# Reading a nanobody interface on a DUF960 family protein

The surface covered by this nanobody is a stretch of helix and a neighboring strand, bordered by loops and further strand residues, on a DUF960 family protein from Macrococcus.

Target sequence: MTKMKAPERYITRGIQGNLSPHLQQILFSLVDTRDNDAEKNGQKADYLSVFHIKRKDKRHIQIKMLQEQPPYNLKYMIQSIEDFKKSKVYVVREDDIDPFYIMLLPTEY

Starting nanobody: EVQLVESGGGLVRAGGSLRLSCAASLRTSDYGIIIMGWFRQDPGKEREFVAAINLNNGFTSYPDSVKGRFTISKDNARNAVYLQMNNLKPEDTAVYYCAVFLLSYSEGTLASYWGQGTQVTVSS

The predicted pose of the binder on its target:
């Protein structure tokens, strides 16, 4: 299987100060996988992905991934002891000649 | 079950280099997301994220403390990753743990597996 080059990824200052690079990697990976799956079916997923992040216990967090069009609501349990200061995060795909992702807080949208 | 085989730790002078290796026994066709990487830990402290790479698309992540000095790379044929550590500093001294994070296509838990750790000591 030939791999396509992943879109460039950008984060805001709000993300840099509030979400670890490891969690950023996971969120971008979820978006990229969803986008590639849609593209394989001749479709284009929503440009906006909404993440809710919730500590479930000392070693586990829940990440809920939402989009509006088409509706998509999946939960992922992740083993992580990392701290995070914000529970809601957006990832936006900018569709241009060279598409890219921006991760940001809702207050920065 | 995933087993991790890691190597490459040791003692090095400040400013020197080391290369860590980690191979995972896994079947890549079973997972939509495979992220491999390294964490490190000082005694009495929590593990700190060091580097990760997505084996599916090559996306890398680093914290500011190592960015520009450490480089993670992959070898998909061996399900292996390498951490090239350059310009090492005494504060990089820690036990380095290889980790793999696996997510199935449809749902579920992002499963994590960890190596036994390898000591990296940077003397001044």
């Amino acid at each position: 299987m030939t791999k396509m080059k992943a879109p460039e990824r950008y984060i805001t200052r709000g993300i840099q100060g509030n979400l670890s690079p490891h969690l950023q990697q996971i969120l971008f990976s979820l978006v990229d996988t969803r986008d590639n799956d849609a593209e394989k079916n001749g479709q284009k997923a929503d440009y906006l992905s909404v993440f809710h992040i919730k500590r479930k216990d000392k070693r586990h967090i829940q990440i809920k991934m939402l989009q509006e069009q088409p509706p998509y609501n999946l939960k992922y349990m992740i083993q992580s002891i990392e701290d995070f200061k914000k529970s809601k995060v957006y990832v936006v795909r900018e569709d241009d000649i060279d598409p890219f992702y921006i991760m940001l807080l809702p207050t920065e949208y | 079950e995933v087993q991790l085989v890691e190597s490459g730790g040791g003692l090095v002078r400040a400013g020197g280099s080391l290369r860590l290796s980690c191979a995972a026994s896994l079947r890549t066709s079973d997972y939509g997301i495979i992220i491999m990487g390294w964490f490190r830990q000082d005694p009495g402290k929590e593990r700190e994220f060091v580097a990760a790479i997505n084996l599916n698309n090559g996306f890398t992540s680093y914290p500011d403390s190592v960015k520009g000095r450490f480089t993670i790379s992959k070898d998909n044929a061996r399900n292996a990753v390498y951490l090239q550590m350059n310009n090492l500093k005494p504060e990089d001294t820690a036990v380095y743990y290889c980790a793999v994070f696996l997510l199935s296509y449809s749902e579920g838990t992002l499963a994590s597996y960890w190596g036994q750790g390898t000591q990296v000591t940077v003397s001044s």

Every structure and binding outcome here is a computed prediction, with no measurement behind it. Residues are numbered sequentially along each chain, without an antibody numbering scheme.

At the start, the binder's CDR1, CDR2 and framework lie against the target helix from P21 to T33, while CDR3 follows the target strand from Y76 to Q79. Each mutant is made from, and compared with, the best design so far, called the reference.

## F59→A

If we introduce F59→A, does binding go down?

Prediction: Yes, it drops sharply.

In CDR2, F59 rests against target R9, Q25 and F28, with a backbone hydrogen bond to Q25. The alanine mutant cannot be placed reliably on the target, which suggests that a methyl group is no replacement for the broad ring. F59 stays.

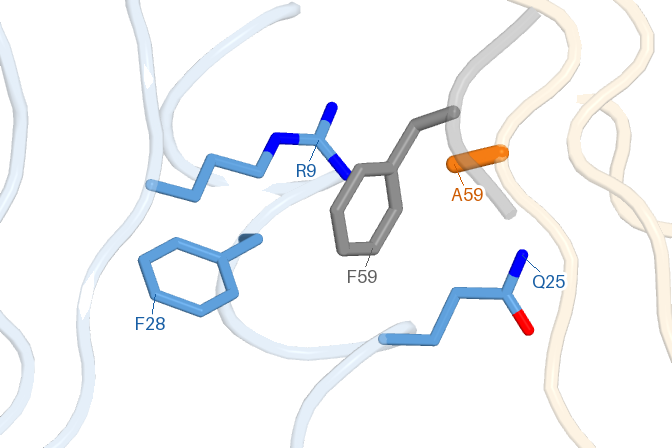
F59→A beside target R9, Q25 and F28, with the old side chain gray, the new one orange and target residues blue. Only one of the repeated predictions is pictured each time, with dashes for its possible hydrogen bonds; the text counts only contacts that most of the models share.

## F59→N

In which direction does F59→N push binding?

Prediction: Steeply downward.

Asparagine is larger than alanine, but it is polar and still lacks the ring. Again no dependable binding arrangement emerges. Together, the two substitutions imply that the patch around target F28 needs a large nonpolar partner.

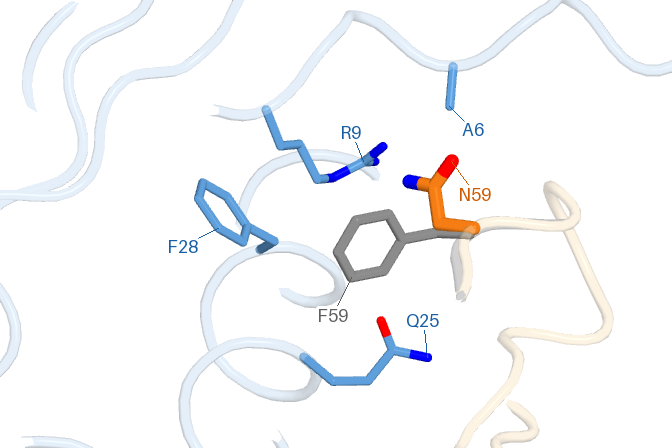
F59→N, overlaid on the reference pose, with target A6, R9, Q25 and F28.

## T109→G

Does T109→G make the binder stick better to the target?

Prediction: No, it makes binding worse.

T109 in CDR3 leans on target M77, whereas glycine only grazes target Y76. Removing the side chain gives up that packing and may also loosen the loop where it pairs with the strand. Threonine is retained.

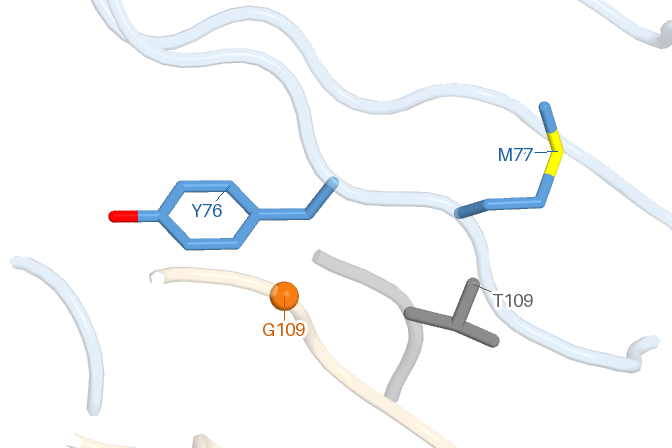
T109→G with target Y76 and M77.

## I33→V

Is the I33→V mutant a weaker or stronger partner for the target?

Prediction: Apparently neither.

Binder I33, in CDR1, lies across target S29, L30 and T33. Valine, one carbon smaller, keeps only the S29 contact. A branched nonpolar side chain seems sufficient even with less reach, but without a gain the reference keeps isoleucine.

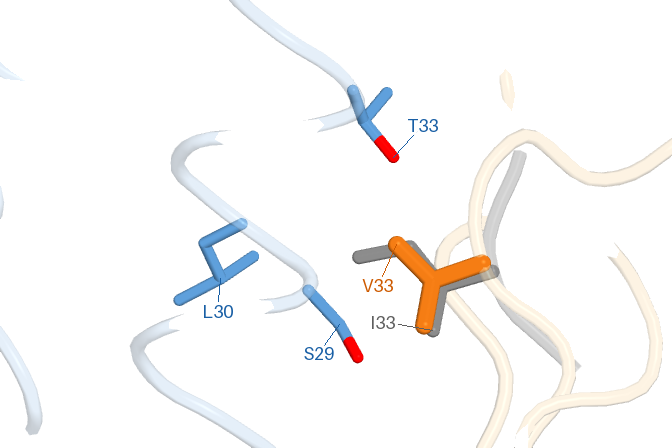
I33→V with target S29, L30 and T33.

## S61→L

If we put in S61→L, does binding fall?

Prediction: Yes, by a wide margin.

The small CDR2 serine sits against target P21. With leucine, the complex has no trustworthy pose. There may be too little room beside the proline for a bulky side chain, and S61 remains.

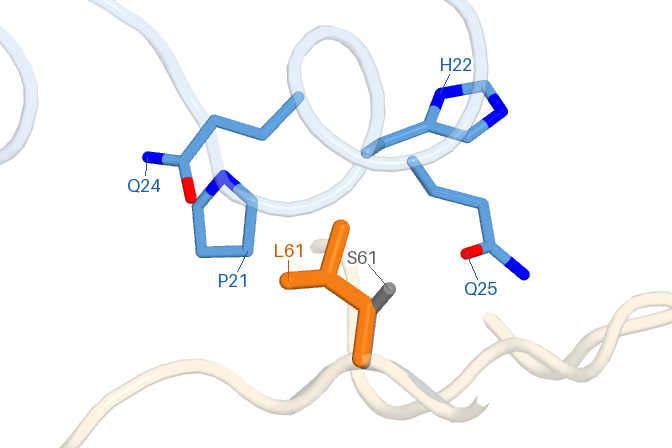
S61→L, overlaid on the reference pose, with target P21, H22, Q24 and Q25.

## T60→H

Which way does T60→H move binding?

Prediction: Downward.

At this CDR2 position, threonine and histidine both just brush target Q25. Elsewhere, binder I35 gains contact with target S29, while binder L110 loses its backbone hydrogen bond with target M77. The larger ring may cost binding indirectly by shifting how the nanobody sits, and it is not kept.

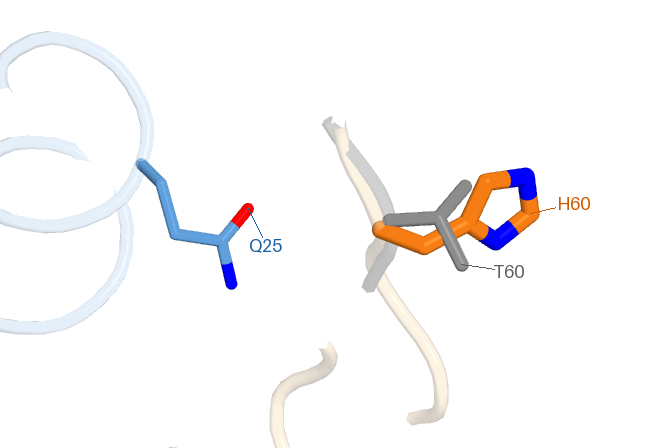
T60→H with target Q25.

## L103→N

Does L103→N help the binder hold the target?

Prediction: No, it weakens binding.

L103 in CDR3 presses against target Y76, which asparagine hardly reaches. An amide may be a poor fit beside this aromatic residue, since shielding a polar group from water is costly unless it finds hydrogen bond partners. Leucine stays.

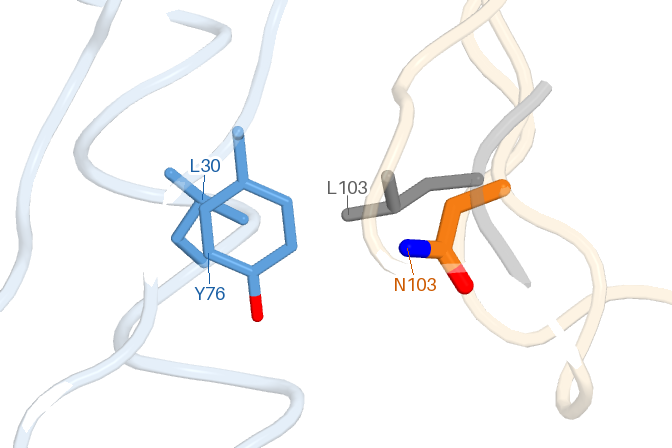
L103→N with target L30 and Y76.

## L110→F

Is the L110→F mutant a weaker or stronger partner?

Prediction: Stronger, it appears.

L110 in CDR3 contacts target I26 and I78, and its backbone hydrogen bonds to that of target M77. Phenylalanine preserves all of this and also reaches target L30 and Y76, while binder F59 picks up target S29. The ring probably fills the hydrophobic space between helix and strand more completely. This mutant becomes the reference.

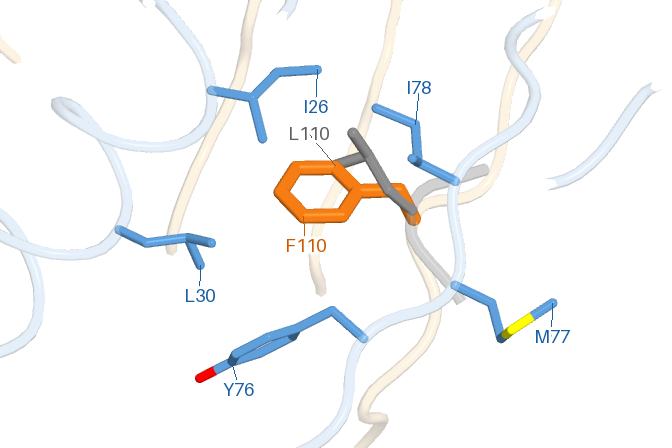
L110→F with target I26, L30, Y76, M77 and I78.

## I33→H

If we introduce I33→H, does binding decline?

Prediction: Yes, it drops a long way.

Isoleucine covers target S29, L30 and T33, but the histidine mutant finds no convincing placement. Since valine is tolerated, the likely difficulty is fitting a wider, polar ring against this face of the helix. The reference is unchanged.

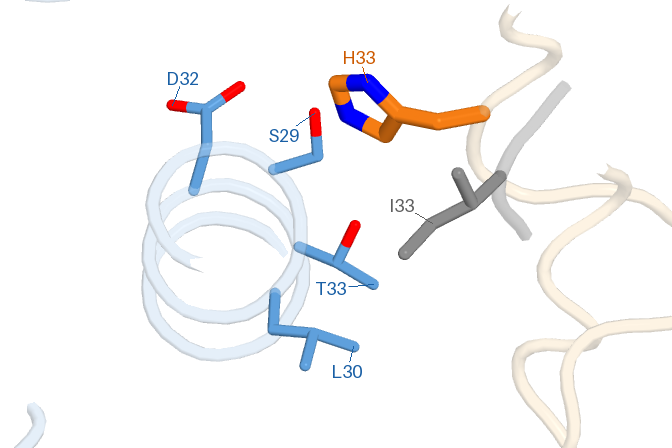
I33→H with target S29, L30, D32 and T33.

## Y105→R

In which direction does Y105→R push binding?

Prediction: Nowhere; it stays about level.

Neither tyrosine nor arginine makes a lasting target contact from this CDR3 position. That probably explains why exchanging an aromatic ring for a positive charge matters so little. The reference keeps Y105.

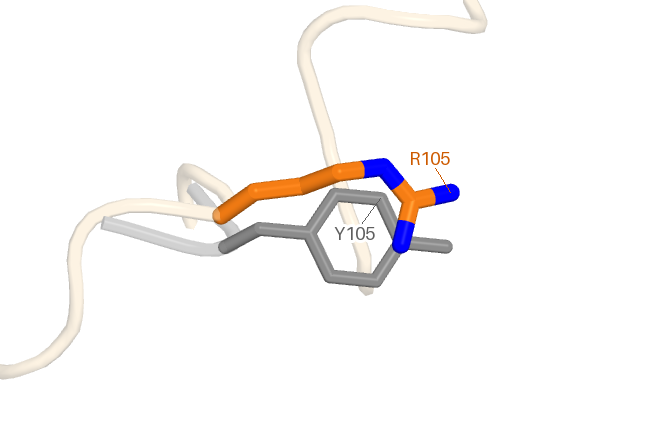
Y105→R, with no target residue near enough to be drawn.

## I35→K

Does I35→K make the binder stick better?

Prediction: No, it makes binding much worse.

I35 in CDR1 nestles against target Q25 and I26. With lysine, the binder's position on the target becomes uncertain. A plausible cause is the cost of burying a charge beside target I26, and the substitution is dropped.

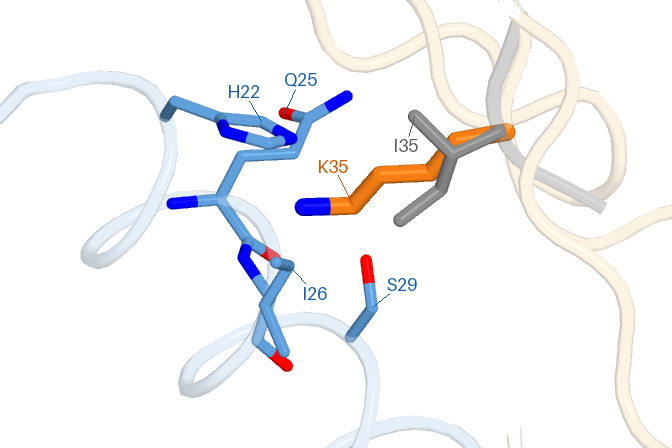
I35→K, overlaid on the reference pose, with target H22, Q25, I26 and S29.

## L103→I

Does L103→I give a weaker or stronger partner for the target?

Prediction: Much weaker, it appears.

Isoleucine still touches target Y76, as leucine does. However, binder F110 loses target L30 and Y76 and its backbone hydrogen bond with M77. New packing of F110 against target M77, and of binder Y105 against target T33, does not compensate. Branching closer to the backbone may reshape CDR3, though the contacts do not establish that as the cause. L103 stays.

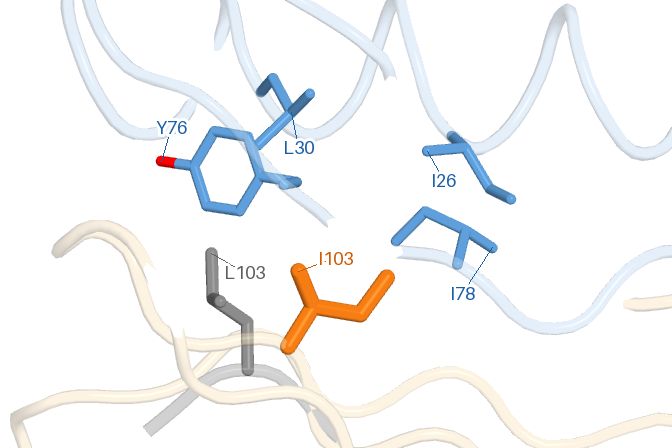
L103→I with target I26, L30, Y76 and I78.

## F110→Y

If we introduce F110→Y, does binding go down?

Prediction: No, it holds roughly steady.

With the added hydroxyl, the ring leaves target I26, L30 and Y76 and lies along M77, I78 and Q79, without the backbone hydrogen bond. Binder S61 also loses target Q25. Meanwhile binder Y105 meets target T33 and R34 and gains a backbone hydrogen bond to Y76, perhaps balancing the losses. F110 is retained.

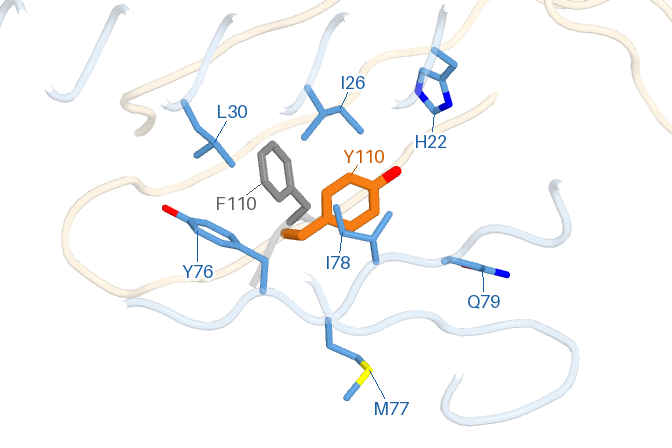
F110→Y with target I26, L30, Y76, M77, I78 and Q79.

## F101→E

Which way does F101→E push binding?

Prediction: Upward.

Binder F101, in CDR3, rests on target H22. Glutamate keeps that contact and adds a hydrogen bond to the histidine, a natural partner for a carboxylate. This bond seems to outweigh the contacts lost between binder S61 and target Q25 and between binder F110 and target Y76. The reference now carries both E101 and F110.

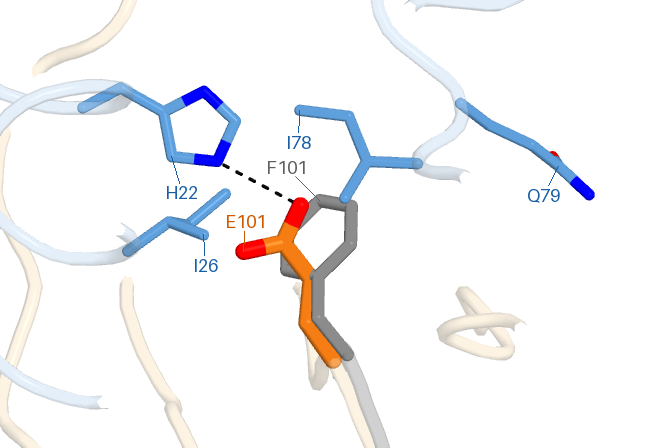
F101→E with target H22, I26, I78 and Q79.

## I33→Q

Does I33→Q improve the binder's grip?

Prediction: No, binding is far weaker.

Glutamine still meets target S29 and T33 but loses L30, which binder L103 now touches. Binder F59 also loses target F28, D32 and Y101. As with histidine, a polar side chain appears ill suited here, and the disturbance seems to spread into CDR2. Isoleucine remains.

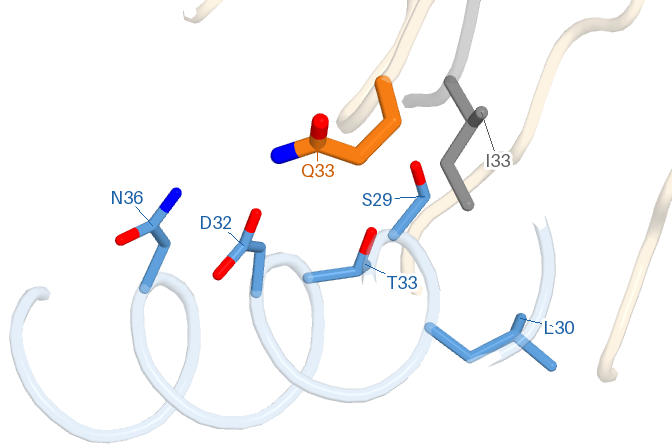
I33→Q with target S29, L30, D32, T33 and N36.

## Y105→R alongside E101

With binder E101 in place, is the Y105→R mutant a weaker or stronger partner?

Prediction: Apparently neither.

In this reference, Y105 skims target T33 and D37. Arginine brings its positive charge near target K40, and binder F110 regains target Y76. Any repulsion may be softened by water at the edge of the interface. The substitution is not carried forward.

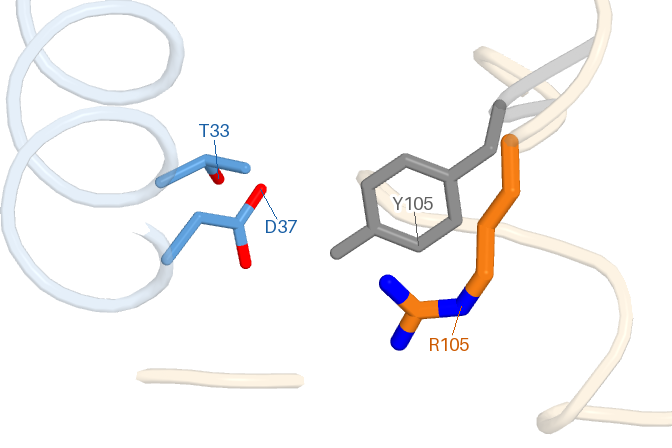
Y105→R with target T33 and D37.

## T60→A

If we make T60→A, does binding drop?

Prediction: No, it stays about the same.

T60 now has a backbone hydrogen bond to target R9, whereas alanine only brushes target Q25. Neighboring binder F59 gains packing with target Q25 and loses A6, D32 and Y101. Threonine thus seems dispensable, and the earlier histidine result may reflect bulk. The reference keeps T60.

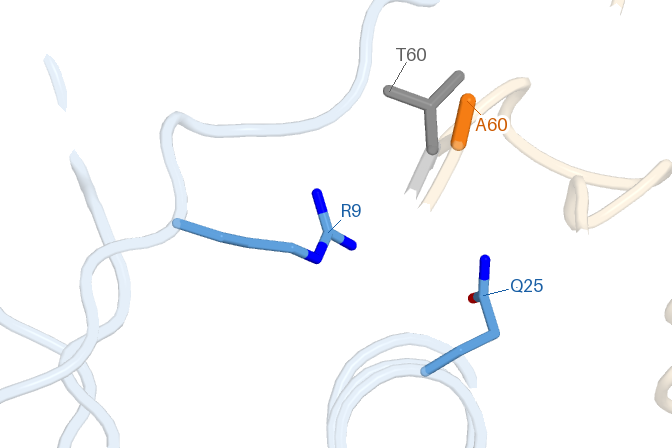
T60→A with target R9 and Q25.

## L103→T

In which direction does L103→T move binding?

Prediction: Nowhere; it more or less stays put.

Threonine gives up leucine's contact with target Y76 and finds no stable replacement. Other CDR3 residues may compensate: E107 meets target L74, G108 forms a backbone hydrogen bond with target K75, and F110 regains target Y76. Threonine is polar and branches like isoleucine, so neither polarity nor branching alone explains the earlier losses here, which also arise in different references. Leucine is kept.

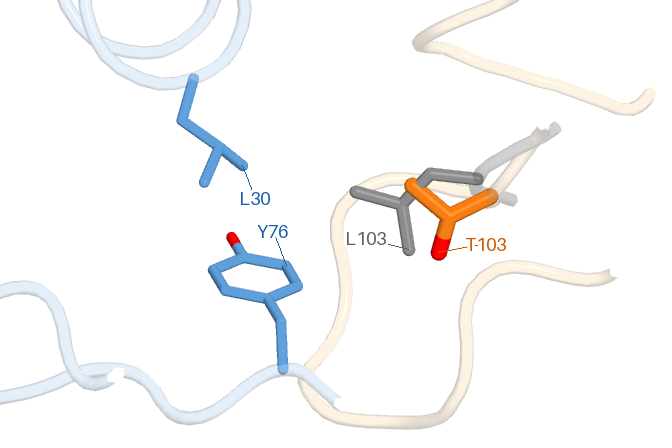
L103→T with target L30 and Y76.

## The design with L110→F and F101→E

The best design overall carries L110→F and F101→E, and it is predicted to bind far better than the starting nanobody, with a confidently modelled interface.

Final sequence: EVQLVESGGGLVRAGGSLRLSCAASLRTSDYGIIIMGWFRQDPGKEREFVAAINLNNGFTSYPDSVKGRFTISKDNARNAVYLQMNNLKPEDTAVYYCAVELLSYSEGTFASYWGQGTQVTVSS

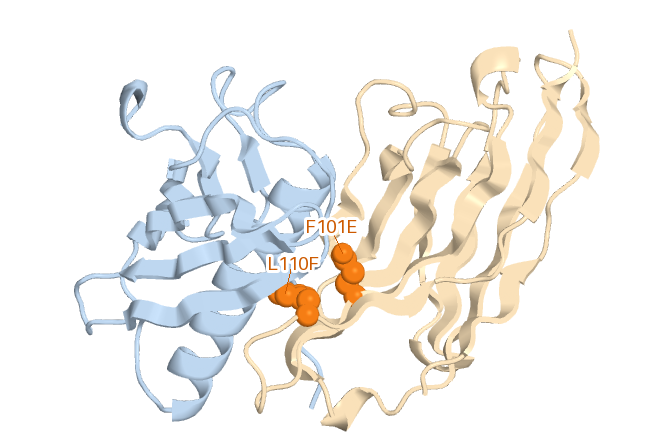
The whole final complex, with the target pale blue, the binder pale orange and the side chains from L110→F and F101→E as orange spheres.

## What this target wants from a binder

The predictions favor nonpolar packing along the target helix. On the binder, that means a large ring at position 59 against target F28 and R9, isoleucine or valine at 33, and isoleucine at 35 beside target I26.

In CDR3, they favor an aromatic residue at 110, where phenylalanine bridges helix and strand and tyrosine does about as well through different contacts. Glutamate at 101 offers target H22 a hydrogen bond, and threonine at 109 supports contact with target M77. Position 103 accepts leucine or threonine, but asparagine and isoleucine lower predicted binding where they are tried.

The predictions argue against shrinking binder F59 or T109, placing polar side chains at 33 or lysine at 35, and adding bulk at 60 or 61. Alanine at 60 and arginine at 105 are expected to make little difference.